# A nanobody against a NinX family phage protein

The surface covered by the binder combines two strands, the short turn joining them, and the face of a helix near the target's C-terminus. The target is a NinX family phage protein from Morganellaceae, possibly a single domain of it, and the binder is a nanobody. All structures and effects described here are computational predictions assessed at the interface, not measurements.

Target sequence: MNKYRDKSDYEINKLIARLNDGIHIDDEITDIDCYIQSQSSPSSVLSCNGHISYLIYDFCNNPSDAMPIVIENGISLIFDTGCKAWVAGIAYWVDGCEWQISYEVERMNQYRAAMELFLMMKDAENEK

Starting nanobody: QVQLVESGGGLVQAGGTLKLSCAASGSIDGIVFMAWYRQAPGKQRELVASILSSGRTFYADSVKGRFTISKDNAENTLYLRMNSLKPEDTAVYYCKAKQVKYYRLSTYWGQGTQVTVSS

A model of the two together, with the target as the first chain:
């Protein structure tokens, strides 16, 4: 069951950021430059780094944020030419035949698909 | 985890028939395909046949037309029917399965069953 399918990119980004102990999310924006930046990047999560400055994370749309997660968790991304969409899943070789991928998440945005799969993988770890 | 146990090996004369079985037990949901491999003394382990959960099958050229892979989903048992056996079919035969469960890929092997084909 993919409980993340209908969440906004912002909600997804926030969930991912909360799994990272090194990211402190500041939902109460009081700095005028941070407020302007949050309005211009509505999918982004802002994190305070111990100063009056903030870091921007957008796992769903920024490859630099997404790809370390993809790599660390062995998530495969494949473009399905039949559906003209990206699939995030677990790749495996069928001996004597071909590569297959489990179709876990299908979306036009490959990074969003990967982040949904990552969250589902983390949910499965907690349910064991 | 999945346990695979082969049986049905033995000594048979050339031209004979054997049927190997591989019983799968444990947490067997999510198996995406199963296969038979064989290894003759001093040689590398080689694929003999595979069967996907969809029922699609593949065979090594050396066994096409002589061997048939099948699976009984009710008993969770993989079979290899070997007809027209030749001395070069002599090997230890291994059962293999791959499983995708909890978004993770796992590979399982049986311990093997000896098949010996005499002239």

Residues are numbered sequentially along each chain, without an antibody scheme. Each step mutates the parent, meaning the best design so far, and mutations always refer to the binder.

## The strands, the turn and the helix

After L52→F/Y103→W, the binder is predicted to hold the target far more loosely than the parent does. In the parent, L52 in CDR2 rests against target V94, while binder Y103 in CDR3 lies across the helix at L117, M120, M121 and A124. The variant cannot be placed reliably. Both side chains grow, so crowding at either site is plausible.

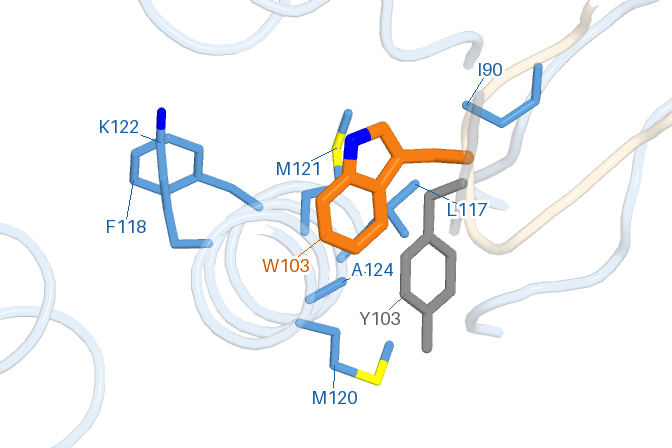
Y103→W laid onto the parent's pose near target L117, M120, M121 and A124, with the old side chain gray, the new one orange and target residues blue. Each close-up shows one of several predicted models, with close polar atoms joined by dashes; some don't hold up in repeat predictions, and the text doesn't count them.

The next step, F33→W/F58→Q, greatly worsens predicted binding. The parent's F33 in CDR1 covers target V94 and D95, and its F58 in CDR2 meets target C97. No dependable pose emerges; the larger ring or the polar glutamine may disturb the grip on the turn.

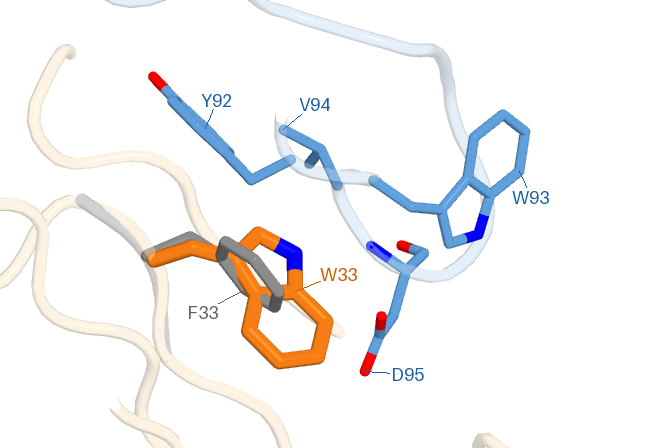
F33→W laid onto the parent's pose near target Y92, W93, V94 and D95.

If tested, S50→G/Y103→L is expected to come out far behind the parent. Glycine removes the CDR2 hydroxyl that hydrogen-bonds to the backbone of target D95, and leucine offers the helix less surface than a ring does. With the bound arrangement uncertain, neither loss can be singled out.

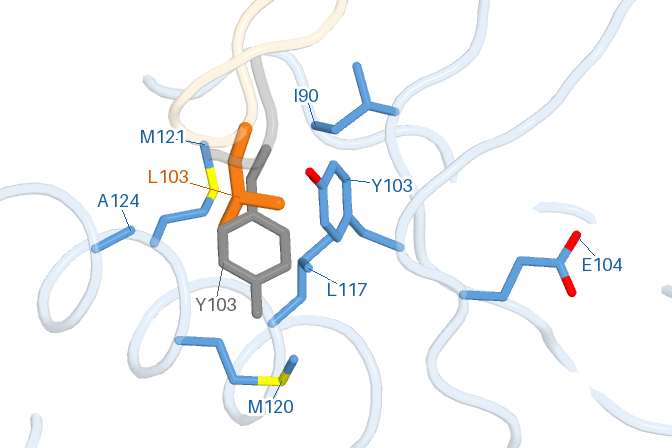
Y103→L beside target I90, L117, M120, M121 and A124.

Computed affinity following K96→G/Y102→L is lower. In the parent's CDR3, K96 forms a salt bridge with target D95, and Y102 leans on target A124 and K128. The variant's position is unresolved, though leaving the aspartate without this charged partner is a plausible cost.

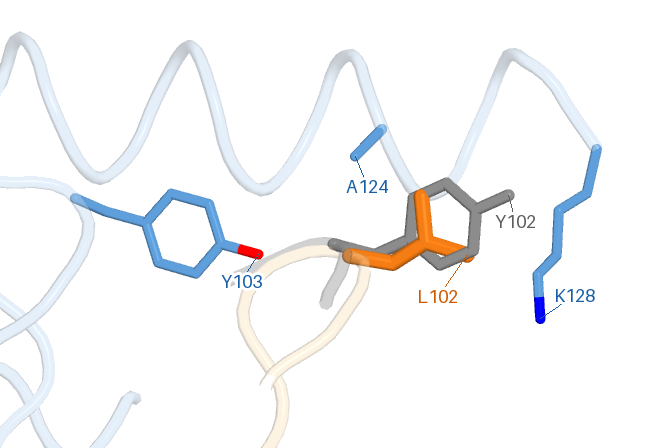
Y102→L beside target Y103, A124 and K128.

Here F58→I/Y102→D raises predicted binding. I58 contacts target G96 as well as C97, while D102 trades the tyrosine's helix contacts for a backbone hydrogen bond to target Y103. Binder R104 also gains a salt bridge with target E125. The gain cannot be divided between the two mutations, and both pass into the new parent.

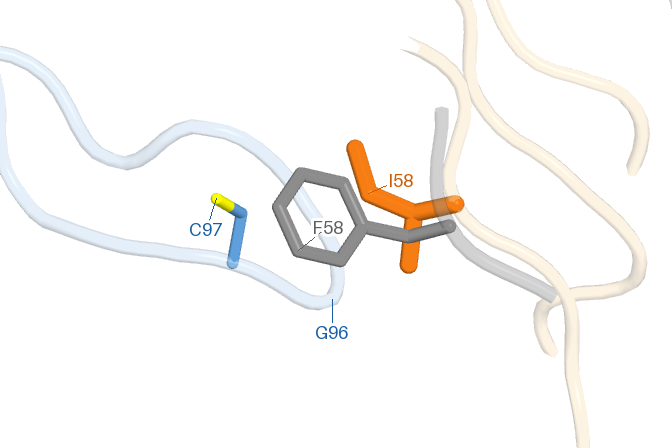
F58→I beside target G96 and C97.

## CDR1 and CDR2 at the turn, CDR3 beside the helix

After F33→W/R56→E, the modelled hold is much looser than the parent's. Tryptophan again replaces the ring on target V94 and D95, and glutamate in CDR2 turns a salt bridge with target E98 into a pairing of like charges. Crowding or repulsion could explain why no trustworthy pose is found.

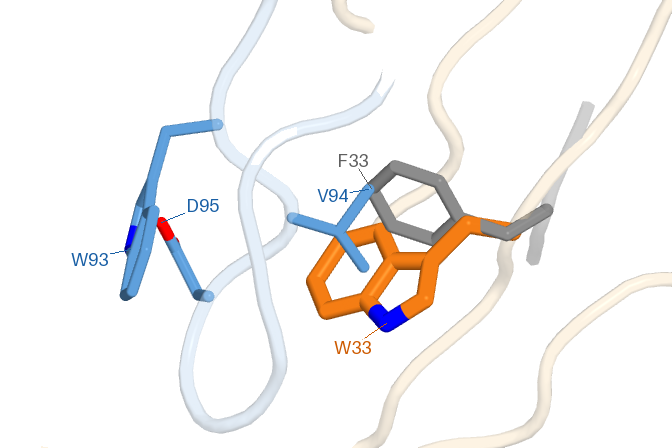
F33→W beside target W93, V94 and D95.

With V100→H/D102→I, predicted binding worsens sharply. The parent's V100 in CDR3 touches target Y92 and Y103, next to the backbone hydrogen bond made by D102. The mutations put a polar ring at a greasy contact and remove a neighbouring charge, but the pose is too uncertain to show which matters.

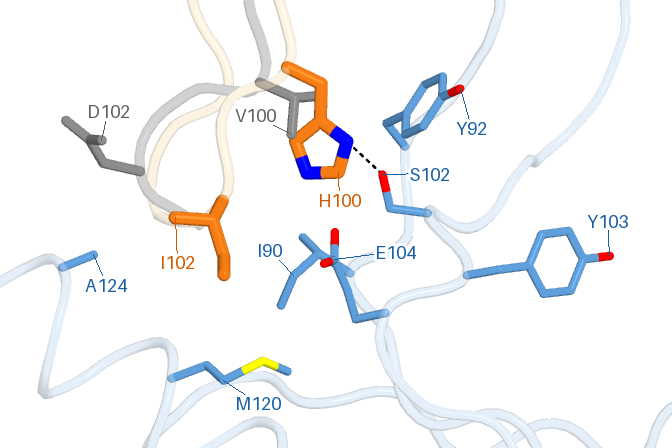
V100→H/D102→I beside target I90, Y92, Y103 and A124.

The pair F33→Y/I58→L is expected to fall behind the parent. Y33 stays on target V94 and D95 and adds hydrogen bonds to the aspartate's backbone and side chain. L58, however, keeps target C97 but loses G96, and the salt bridge from binder R104 to target E125 disappears. Extra hydrogen bonds evidently do not guarantee a net gain.

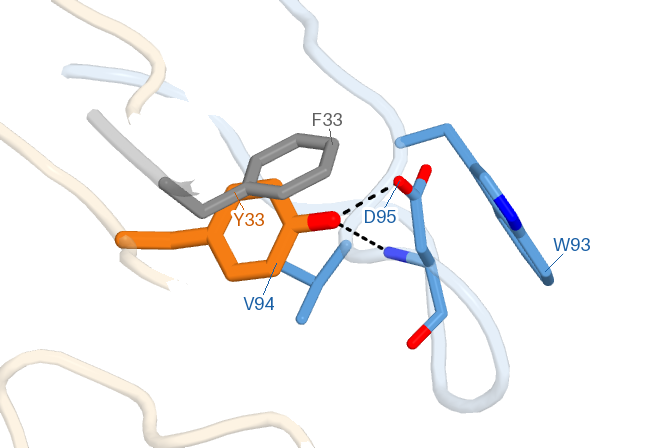
F33→Y beside target W93, V94 and D95.

Predicted affinity following R56→H/I58→F is essentially unchanged, and the parent is retained. H56 gives up the salt bridge with target E98 and finds no lasting partner, F58 touches target G96 but not C97, and binder R104 again parts from target E125. Neither salt bridge appears essential. The result also hints that the earlier gain owed more to D102 than to I58.

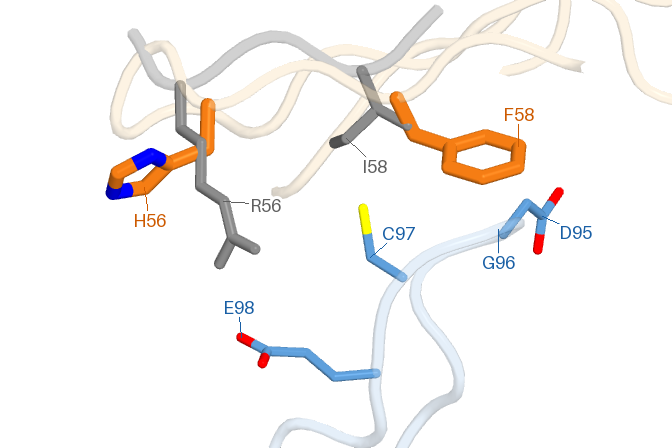
R56→H/I58→F beside target D95, G96, C97 and E98.

Here D102→V alone lowers computed binding. The backbone hydrogen bond to target Y103 survives, and binder F33 even gains contact with target Y92. These contacts do not explain the decline; aspartate may better suit the loop's shape or its exposure to water.

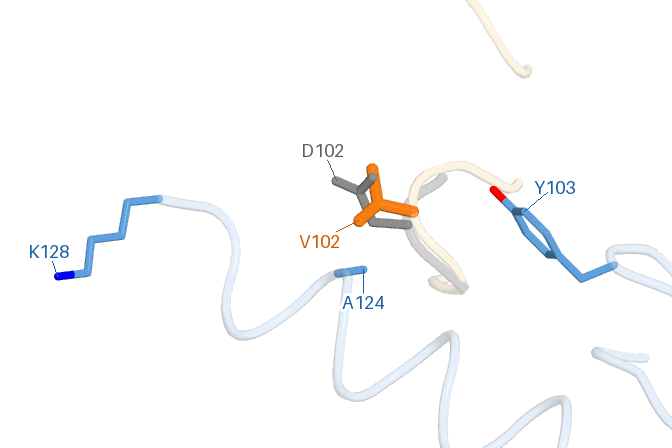
D102→V beside target Y103, A124 and K128.

After V32→I/F33→A, the binder is predicted to hold on more loosely than the parent. I32 in CDR1 meets target Y92 as valine did, but A33 only grazes target V94 and leaves D95. Binder R56 and K96 gain packing against target C97 and D95, respectively. The missing ring is the likelier cause, although it is not isolated.

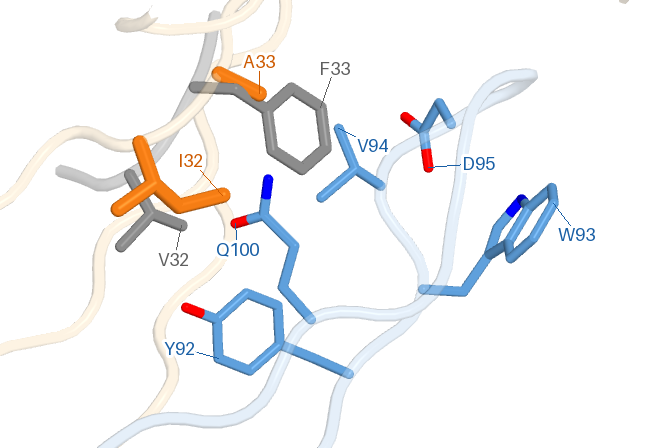
V32→I/F33→A beside target Y92, W93, V94 and D95.

## The nonpolar surface across strand and helix

The single mutation V100→L improves predicted binding and is carried forward. Valine lay against target Y92 and Y103, whereas the longer leucine reaches target I90 on the strand. This pairing of aliphatic side chains apparently outweighs the accompanying loss of the salt bridge between binder K98 and target D95.

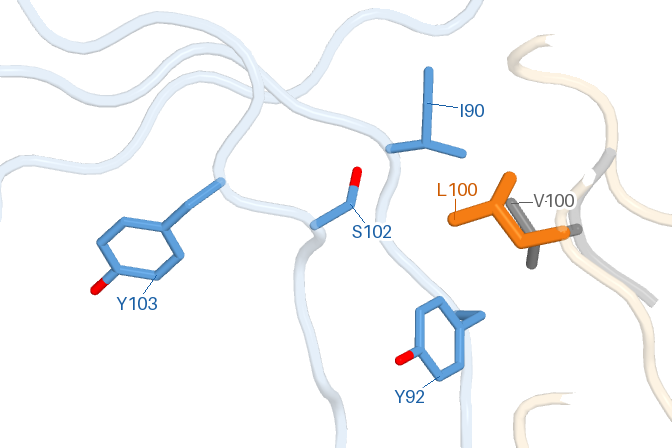
V100→L beside target I90, Y92, S102 and Y103.

If tested, D102→Y should come out far behind the parent, according to the prediction. D102 now only brushes target A124, and the restored tyrosine only brushes target Y103, without recovering its original helix contacts. Such light contacts do not account for so large a drop, but, as with valine, a larger uncharged residue fares worse than aspartate.

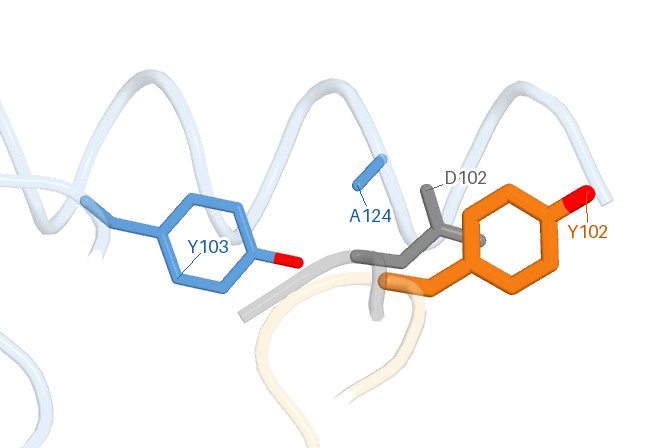
D102→Y beside target Y103 and A124.

Computed affinity following F33→R is much lower. Arginine might seem a natural partner for target D95, yet the variant has no reliable bound arrangement. The phenylalanine also covers target V94, and a flexible, charged chain is probably a poor substitute for that flat nonpolar face.

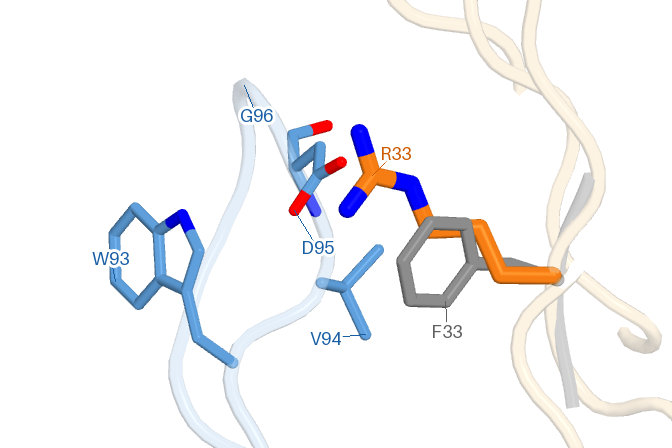
F33→R laid onto the parent's pose near target W93, V94, D95 and G96.

Here I28→T/Y103→F raises predicted binding, and the variant becomes the parent. Position 28 in CDR1 makes no persistent target contact before or after. F103 keeps the tyrosine's contacts with target E104, L117, M120, M121 and A124. Shedding a hydroxyl may suit this largely nonpolar patch, but the contacts are unchanged and an indirect effect of T28 cannot be excluded.

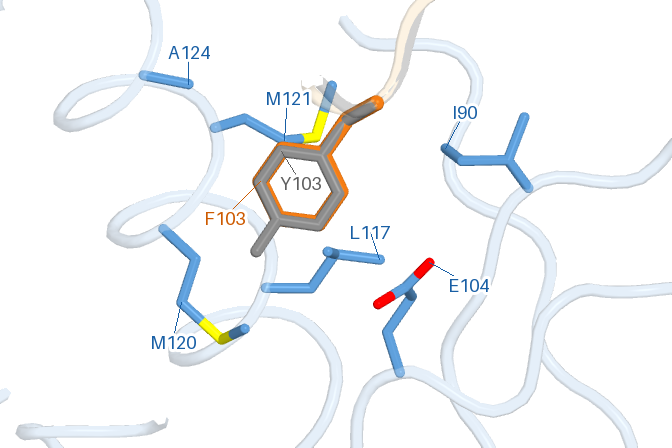
Y103→F beside target I90, E104, L117, M120, M121 and A124.

After F33→Q/L105→H, the modelled hold is far looser than the parent's. Q33 remains on target V94 and D95 and hydrogen-bonds to the latter's backbone, while binder K98 regains its salt bridge with target D95. In CDR3, H105 keeps leucine's contact with target Y92 but loses I90. The polar gains seem unable to repay the loss of nonpolar surface.

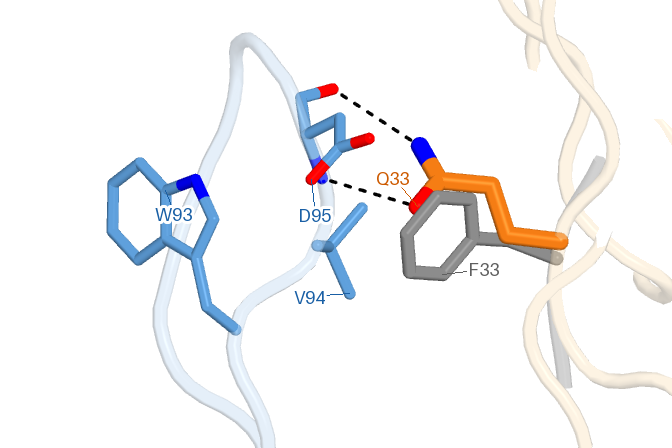
F33→Q beside target W93, V94 and D95.

With F103→Y/L105→E, predicted binding worsens. Binder Y103 retains the ring's contacts and adds target I90, and binder L100 gains target Y92. E105, however, only skims target A91 and Y92, where leucine sat against I90 and Y92. A charge on this nonpolar strand is a likely liability, though the restored hydroxyl may contribute.

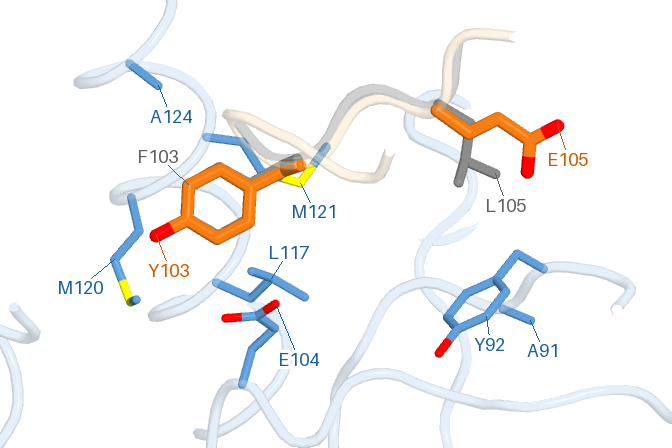
F103→Y/L105→E beside target A91, Y92, E104, L117, M120, M121 and A124.

## The assembled interface

The best design carries I28→T/F58→I/V100→L/Y102→D/Y103→F. It is predicted to bind far better than the starting nanobody, with moderate confidence in the modelled interface.

Final nanobody: QVQLVESGGGLVQAGGTLKLSCAASGSTDGIVFMAWYRQAPGKQRELVASILSSGRTIYADSVKGRFTISKDNAENTLYLRMNSLKPEDTAVYYCKAKQLKDFRLSTYWGQGTQVTVSS

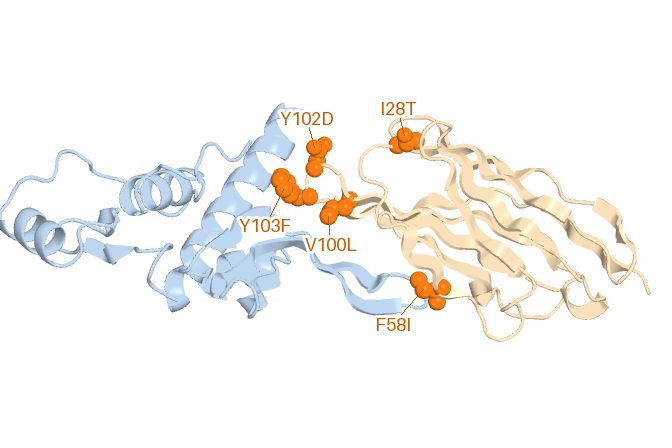
The final complex, with the target pale blue, the binder pale orange and side chains that differ from the start as orange spheres.

At the turn, the predictions favor phenylalanine at binder position 33, covering target V94 and D95, with L52 beside V94 and I58 against G96 and C97. Target D95 is met by hydrogen bonds from binder Y37 and S50 and a salt bridge from K96. These polar contacts seem worth preserving, although none is probed alone. The salt bridges from binder R56, K98 and R104 appear more dispensable.

Across the strand and helix, the predictions favor nonpolar side chains: leucine at binder 100 against target I90, leucine at 105 against I90 and Y92, and phenylalanine at 103 over L117, M120, M121 and A124. Binder position 102 is the exception, where a small, charged aspartate is preferred.

The predictions argue directly against arginine at 33 and valine or tyrosine at 102. Less directly, since the evidence comes from paired mutations, they discourage other replacements at 33, tryptophan or leucine at 103, and polar residues at 100 or 105.